Mutating a minibinder against a DUF1871 domain-containing protein

The target was a DUF1871 domain-containing protein from Bacillales.

Target sequence: MVNKFLKDNYKKTFTIVEEIINQWDPLDLLAIDCPCDEYEFEIRQVAAAALRIDNAEELVREITEILYKAFDEDFKKSKDCLEIANKITNRLIS

Starting binder sequence: SREIRKVAELAEELLEFIKRENPEGKGKLQKRLIGRGIEFLEESEVDKAIKAFERLKEAIKERGDSESERISIARVDRILSKLRALQ

The predicted pose of the binder on its target:
Amino acid sequence: MVNKFLKDNYKKTFTIVEEIINQWDPLDLLAIDCPCDEYEFEIRQVAAAALRIDNAEELVREITEILYKAFDEDFKKSKDCLEIANKITNRLIS
Amino acid sequence: SREIRKVAELAEELLEFIKRENPEGKGKLQKRLIGRGIEFLEESEVDKAIKAFERLKEAIKERGDSESERISIARVDRILSKLRALQ
């Protein structure tokens, strides 16, 4: 019962993060017709961080770290991460 | 087709070169892109493979202009030339 409630909250959070990250497409991977789950590993990590963190500024740092860990210096869009974190936080609060 | 398999073999050789030039933890985007390109070739998705190798070329250029990068770009261009001939 309690686990179902937590799983439903994670699924909602995952869906929100997935929509935002895929629309952002920070490495232009979906633009070249990679599968729609190309960023799923990163999305799971961001969703987990968003459940743990309720502060947009801390979430900015987590998103930046997750993408830099995944893509190294090829991740060039760290300046977008504030807007991304705000979008996620706004969707989760509403 | 045999032609697509020959291109896939060239792409596998390029992947091994990229792995040697990029130790563990480096070149992750390049490795992901060429792996995706090879998968598209295995599925006979020539148009998607072309897009993946074009994006790979851009990623290599963005990292620099070393001998390693020039060699990789030349190999990507050879792969692209062969794939475009199949369209």
């Amino acid at each position: 019962m309690v686990n179902k409630f937590l799983k439903d909250n994670y699924k909602k959070t995952f869906t929100i993060v997935e929509e935002i990250i895929n629309q952002w497409d920070p490495l232009d991977l979906l633009a070249i017709d990679c599968p729609c789950d190309e960023y799923e590993f990163e999305i799971r990590q961001v969703a987990a961080a968003a459940l743990r963190i309720d502060n947009a500024e801390e979430l900015v740092r987590e998103i930046t770290e997750i993408l830099y860990k995944a893509f190294d210096e090829d991740f060039k869009k760290s300046k977008d991460c504030l807007e991304i974190a705000n979008k996620i936080t706004n969707r989760l609060i509403s | 087709s045999r032609e697509i398999r020959k291109v896939a073999e060239l792409a596998e050789e390029l992947l091994e070169f990229i792995k040697r030039e990029n130790p563990e933890g480096k070149g992750k985007l390049q490795k992901r892109l060429i792996g995706r390109g090879i998968e598209f070739l295995e599925e006979s998705e020539v148009d998607k493979a072309i897009k993946a190798f074009e994006r790979l070329k851009e990623a290599i250029k963005e990292r620099g202009d070393s001998e390693s990068e020039r060699i990789s770009i030349a190999r990507v261009d050879r792969i692209l030339s062969k794939l475009r001939a199949l369209q």

All structures were modeled, and the effects on binding are estimates drawn from them that have not been tested by experiment.

Variant 1. The binder mutations R32→M and F40→Y, both in helix 2, reduced predicted binding relative to the starting design, which remained the current lead. R32 had formed salt bridges with target E38 and E42 and rested against F71, whereas neutral methionine only packed against target L29 and E38. Y40 gained a hydrogen bond to the target's D33 backbone. Losing the charge pairs probably mattered, although either mutation could have contributed.

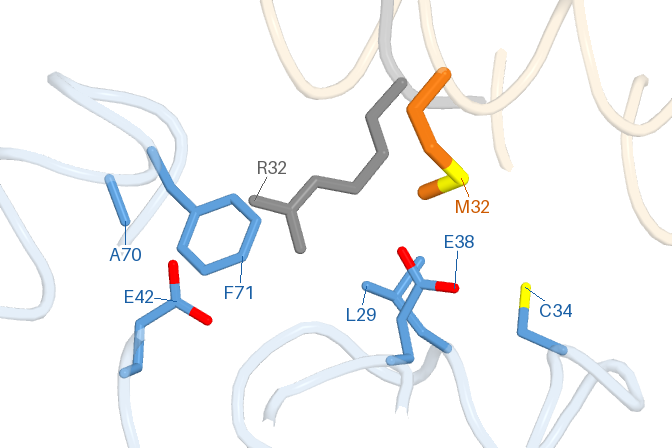
R32→M near target E38, E42 and F71, with the old side chain in gray, the new one in orange and target residues in blue. Each close-up shows one of several predicted models, with close polar atoms joined by dashes; the description keeps to bonds found in a majority of the models.

Variant 2. With K26→Y in a binder loop and L29→W in helix 2, predicted affinity decreased. Y26 made no lasting contact. The leucine had nestled against target L27, F71 and D74; tryptophan lay against L27 and F75 and hydrogen-bonded to the L27 backbone. Binder R32, R36 and R55 each lost a contact while others formed, suggesting that the bulky ring rearranged the interface.

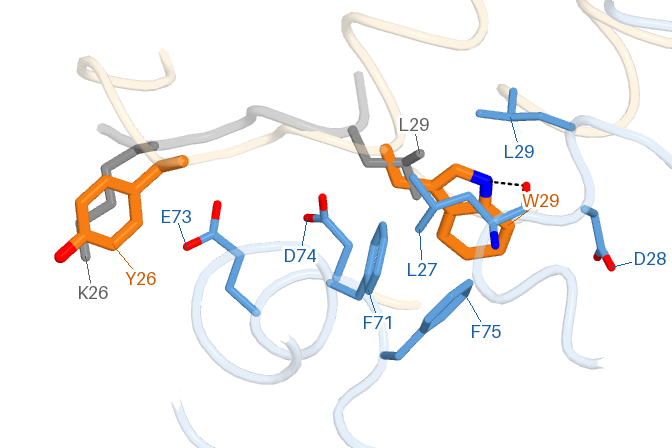
L29→W and K26→Y, with target L27, F71, D74 and F75.

Variant 3. The single mutation R32→Y was predicted to bind far worse than the current lead. The binder could no longer be placed reliably, so the new contacts are unknown. Tyrosine cannot reproduce arginine's salt bridges to target E38 and E42, which suggests that this acidic patch needs a positive partner.

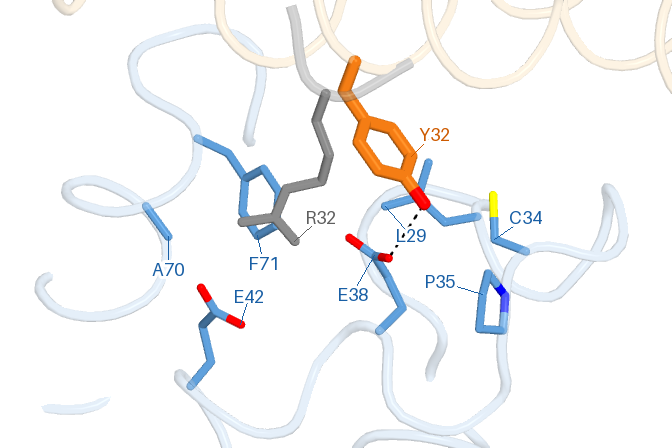
R32→Y, with target E38, E42 and F71.

Variant 4. Combining K51→I and R63→Q in helix 3 was strongly disfavored by the calculation. Binder K51 had leaned on target I32 and paired with D33, while binder R63 had paired with target E73 and D74. No dependable arrangement of the complex emerged. Removing positive charge opposite acidic loops is a plausible cause, but the two effects cannot be separated.

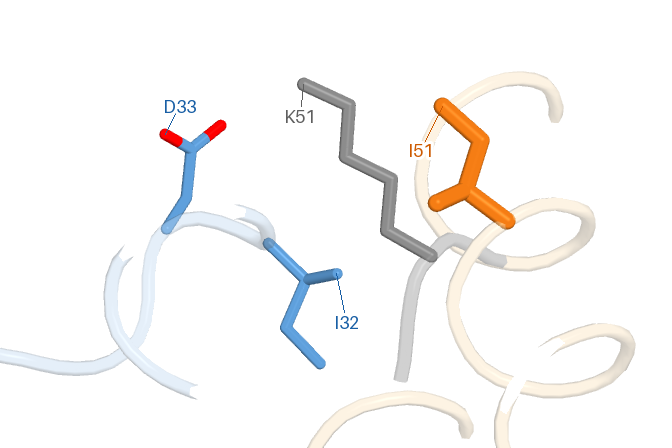
K51→I, with target I32 and D33.

Variant 5. K26→Y together with R63→H was predicted to destabilize the complex. Binder position 26 only grazed target D72 with either side chain. Histidine packed against target E73 and hydrogen-bonded to it, but arginine's salt bridges to E73 and D74 were gone. A shorter, mostly neutral side chain probably suited this acidic pair less well.

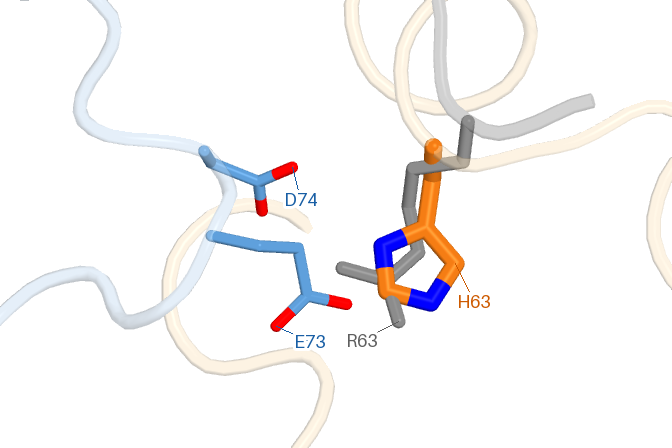
R63→H, with target E73 and D74.

Variant 6. The helix 2 mutations L33→R and F40→W lowered predicted affinity. Binder position 33 exchanged a hydrophobic contact with target L29 for a salt bridge to E38. Binder F40 had skimmed target I32, D33 and C34, whereas tryptophan lay against target E40, F41 and R44. The binder had docked differently, so these contacts were not simple additions to the old interface.

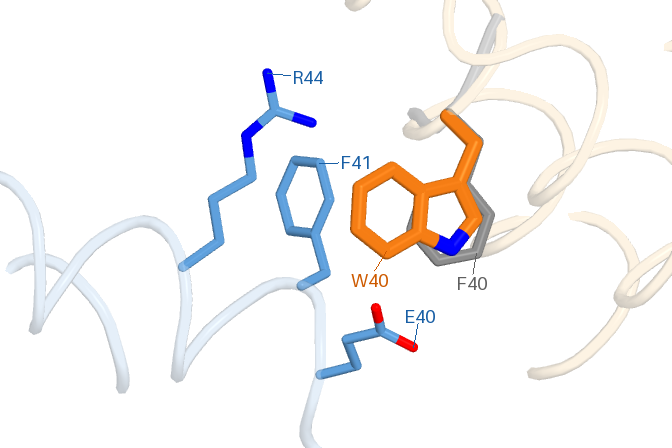
F40→W near target E40, F41 and R44, with the old binder superimposed on the new pose.

Variant 7. When F40→Y was made alone, predicted binding was reduced. Phenylalanine had only brushed the target loop from I32 to C34, and the added hydroxyl formed a hydrogen bond to the D33 backbone. That gain does not explain the result, although a polar group can cost more to strip of water than its new bond repays.

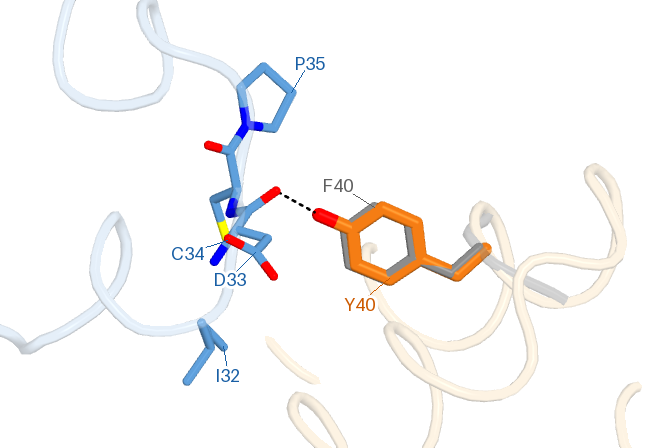
F40→Y, with target I32, D33, C34 and P35.

Variant 8. R55→Y, in helix 3, was predicted to bind worse. Like arginine, tyrosine hydrogen-bonded to the target's L27 backbone and rested on I32, and it added packing against D28. Elsewhere, however, binder L29 lost its contact with target F71, which may have outweighed the local gain.

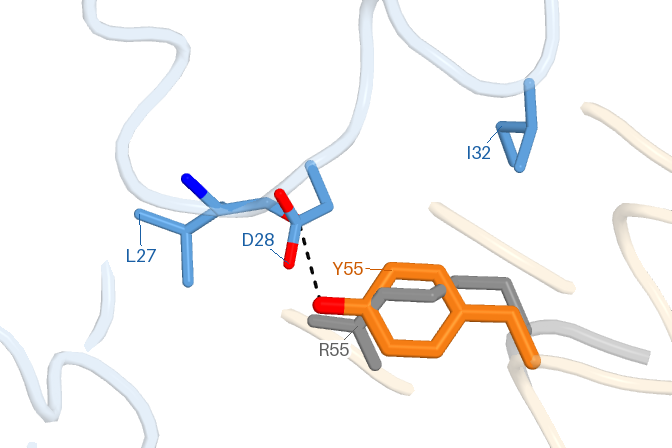
R55→Y, with target L27, D28 and I32.

Variant 9. With R32→N in helix 2 and A52→I in helix 3, predicted affinity decreased sharply. The binder's placement became uncertain. Short, neutral asparagine could not replace the salt bridges to target E38 and E42, in keeping with the other substitutions of binder R32. The alanine had made only slight contact with target I32, and crowding by isoleucine may also have contributed.

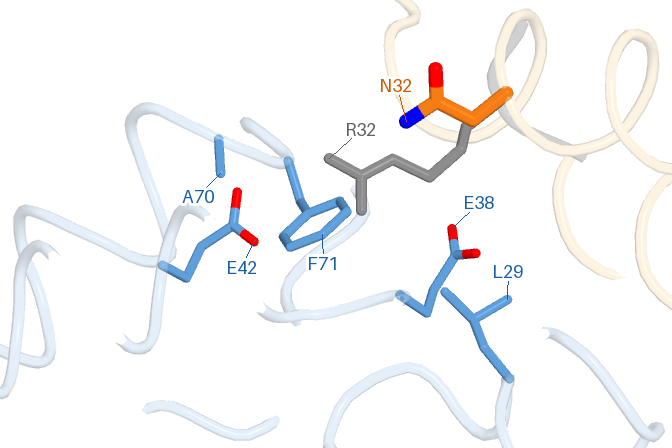
R32→N, with target E38, E42 and F71.

Variant 10. The helix 3 pair R55→V and R63→Y was predicted to destabilize the complex severely. No trustworthy binding geometry was obtained. Valine's side chain cannot hydrogen-bond to the target's L27 backbone, and tyrosine lacks the charge to pair with target E73 and D74, so either loss could have been responsible.

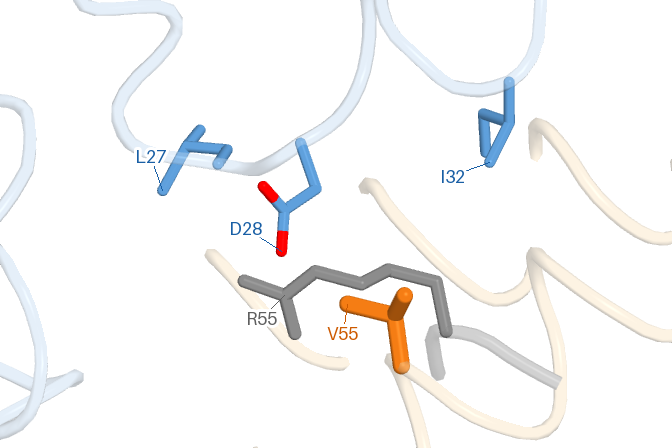
R55→V, with target L27, D28 and I32.

Variant 11. The loop mutation G25→R left predicted binding essentially unchanged and was not kept. Arginine, like glycine, made only glancing contact with target D72. The extra positive charge formed no salt bridge, which may be why it brought no benefit.

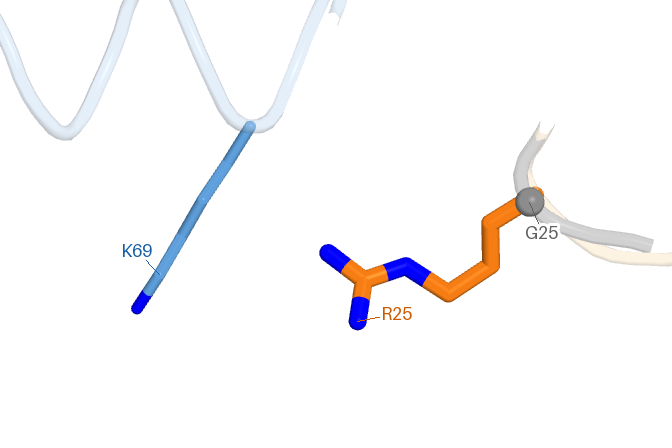
G25→R, with target K69.

Variant 12. F40→K combined with R63→K greatly reduced predicted binding. The modeled complex was too uncertain to assign new contacts. Lysine preserved the charge that had faced target E73 and D74, but it lacks arginine's reach and broad hydrogen-bonding head. That difference may have mattered, as may replacing the aromatic ring beside target I32 and C34 with a charged group.

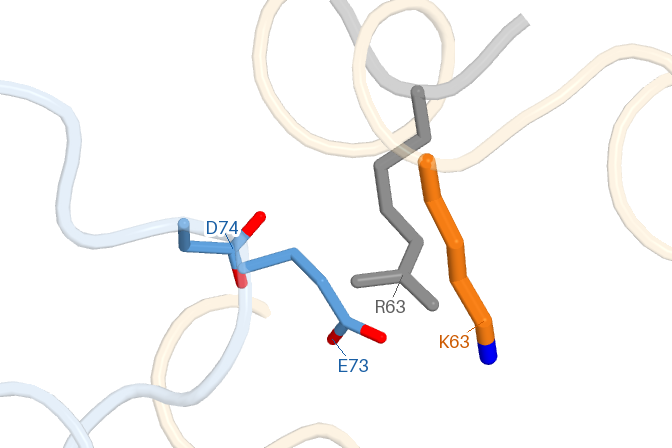
R63→K, with target E73 and D74.

Variant 13. A binder carrying K51→Y and R63→N was predicted to bind far worse. It found no well-defined position on the target. As in variant 4, neutral residues replaced the partners of target D33, E73 and D74. A similar outcome with different side chains points to the lost salt bridges, without showing which position mattered more.

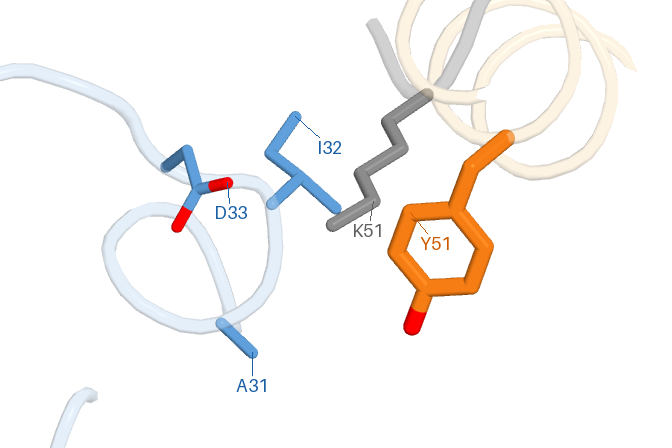
K51→Y, with target A31, I32 and D33.

Variant 14. With R55→Y and A59→V, a turn apart in helix 3, predicted affinity increased, and this variant became the current lead. Y55 again kept the hydrogen bond to the target's L27 backbone and packed against D28 and I32. Valine lightly touched target D74, where alanine had made no stable contact. Because R55→Y alone had been disfavored, A59→V made the difference in this background. Binder L29 also kept its contact with target F71 this time, so the larger side chain may have supported the surrounding packing.

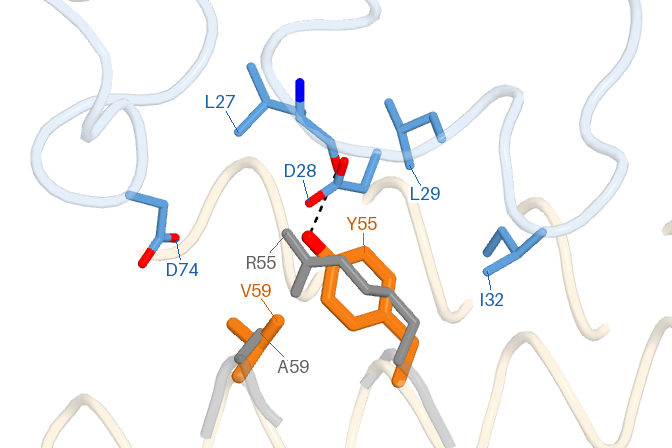
R55→Y and A59→V, with target L27, D28, I32 and D74.

Variant 15. Adding V7→A in helix 1 and F40→Y to the new lead was disfavored by the calculation. Neither residue at binder position 7 engaged the target, and Y40 again hydrogen-bonded to the target's D33 backbone. Binder K26 gained a salt bridge to target E73, while binder K48 lost its packing against target D33. The outcome matched the earlier variants with Y40, although V7→A may have shared in it.

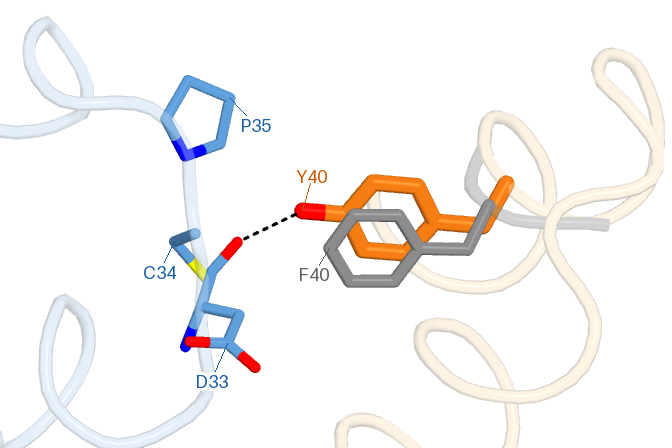
F40→Y, with target D33, C34 and P35.

Variant 16. E24→D, in a binder loop, improved predicted binding and joined R55→Y and A59→V in the current lead. Neither glutamate nor aspartate made sustained contact with the target, and binder R63 lost its packing against target E73. The contacts therefore do not explain the gain; an effect of the shorter side chain on loop shape is one possibility.

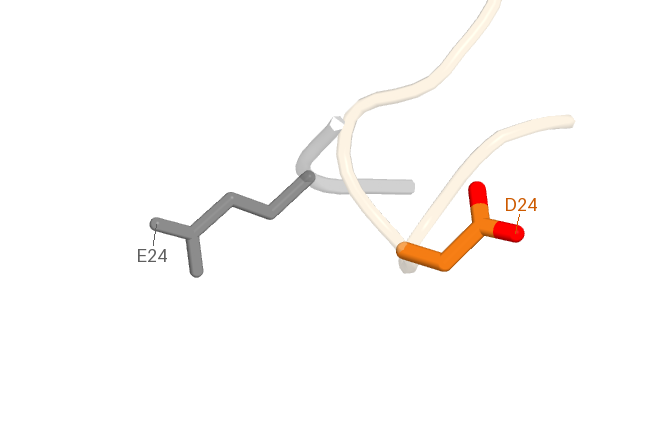
E24→D, with the old binder superimposed on the new pose and no target residue near enough to draw.

Variant 17. After E43→D in helix 2, predicted affinity was about the same, and the current lead was retained. The mutation preserved the charge, and neither side chain held a contact with the target, consistent with its lack of effect.

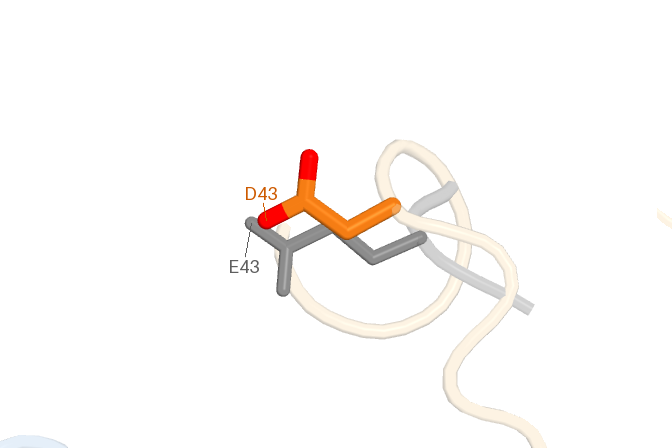
E43→D, with no target residue near enough to draw.

The best design overall was variant 16, which carried E24→D, R55→Y and A59→V. It was predicted to bind far better than the starting design, and its interface was modeled with confidence.

Final binder sequence: SREIRKVAELAEELLEFIKRENPDGKGKLQKRLIGRGIEFLEESEVDKAIKAFEYLKEVIKERGDSESERISIARVDRILSKLRALQ

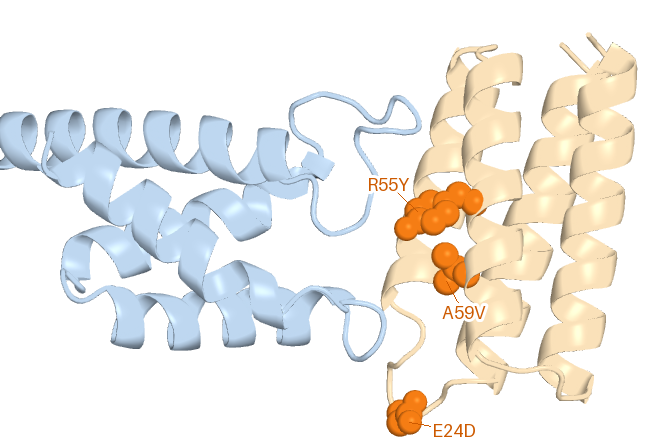
The final complex, with the target in pale blue, the binder in pale orange and the side chains that differ from the start as orange spheres.

Against this target, the predictions favored positive side chains placed to meet acidic residues, alongside hydrophobic packing. In helix 2, binder R32 paired with target E38 and E42, and every variant replacing it was disfavored. Binder R36, which was never varied, also paired with target E38, and binder K28 hydrogen-bonded to the target's K69 backbone. Binder L29 lay against target L27, L29, F71 and D74, with binder L33 also covering target L29. In helix 3, binder K51 and R63 formed salt bridges with target D33 and D74, respectively, although their importance was probed only in double mutants.

The predictions thus favor keeping these basic residues and both leucines, with tyrosine at binder position 55 accompanied by valine at 59, and aspartate at 24. They argue against neutral residues at 32 and tyrosine at 40 and, less directly, against replacing K51 or R63 or putting larger side chains at 29 and 33.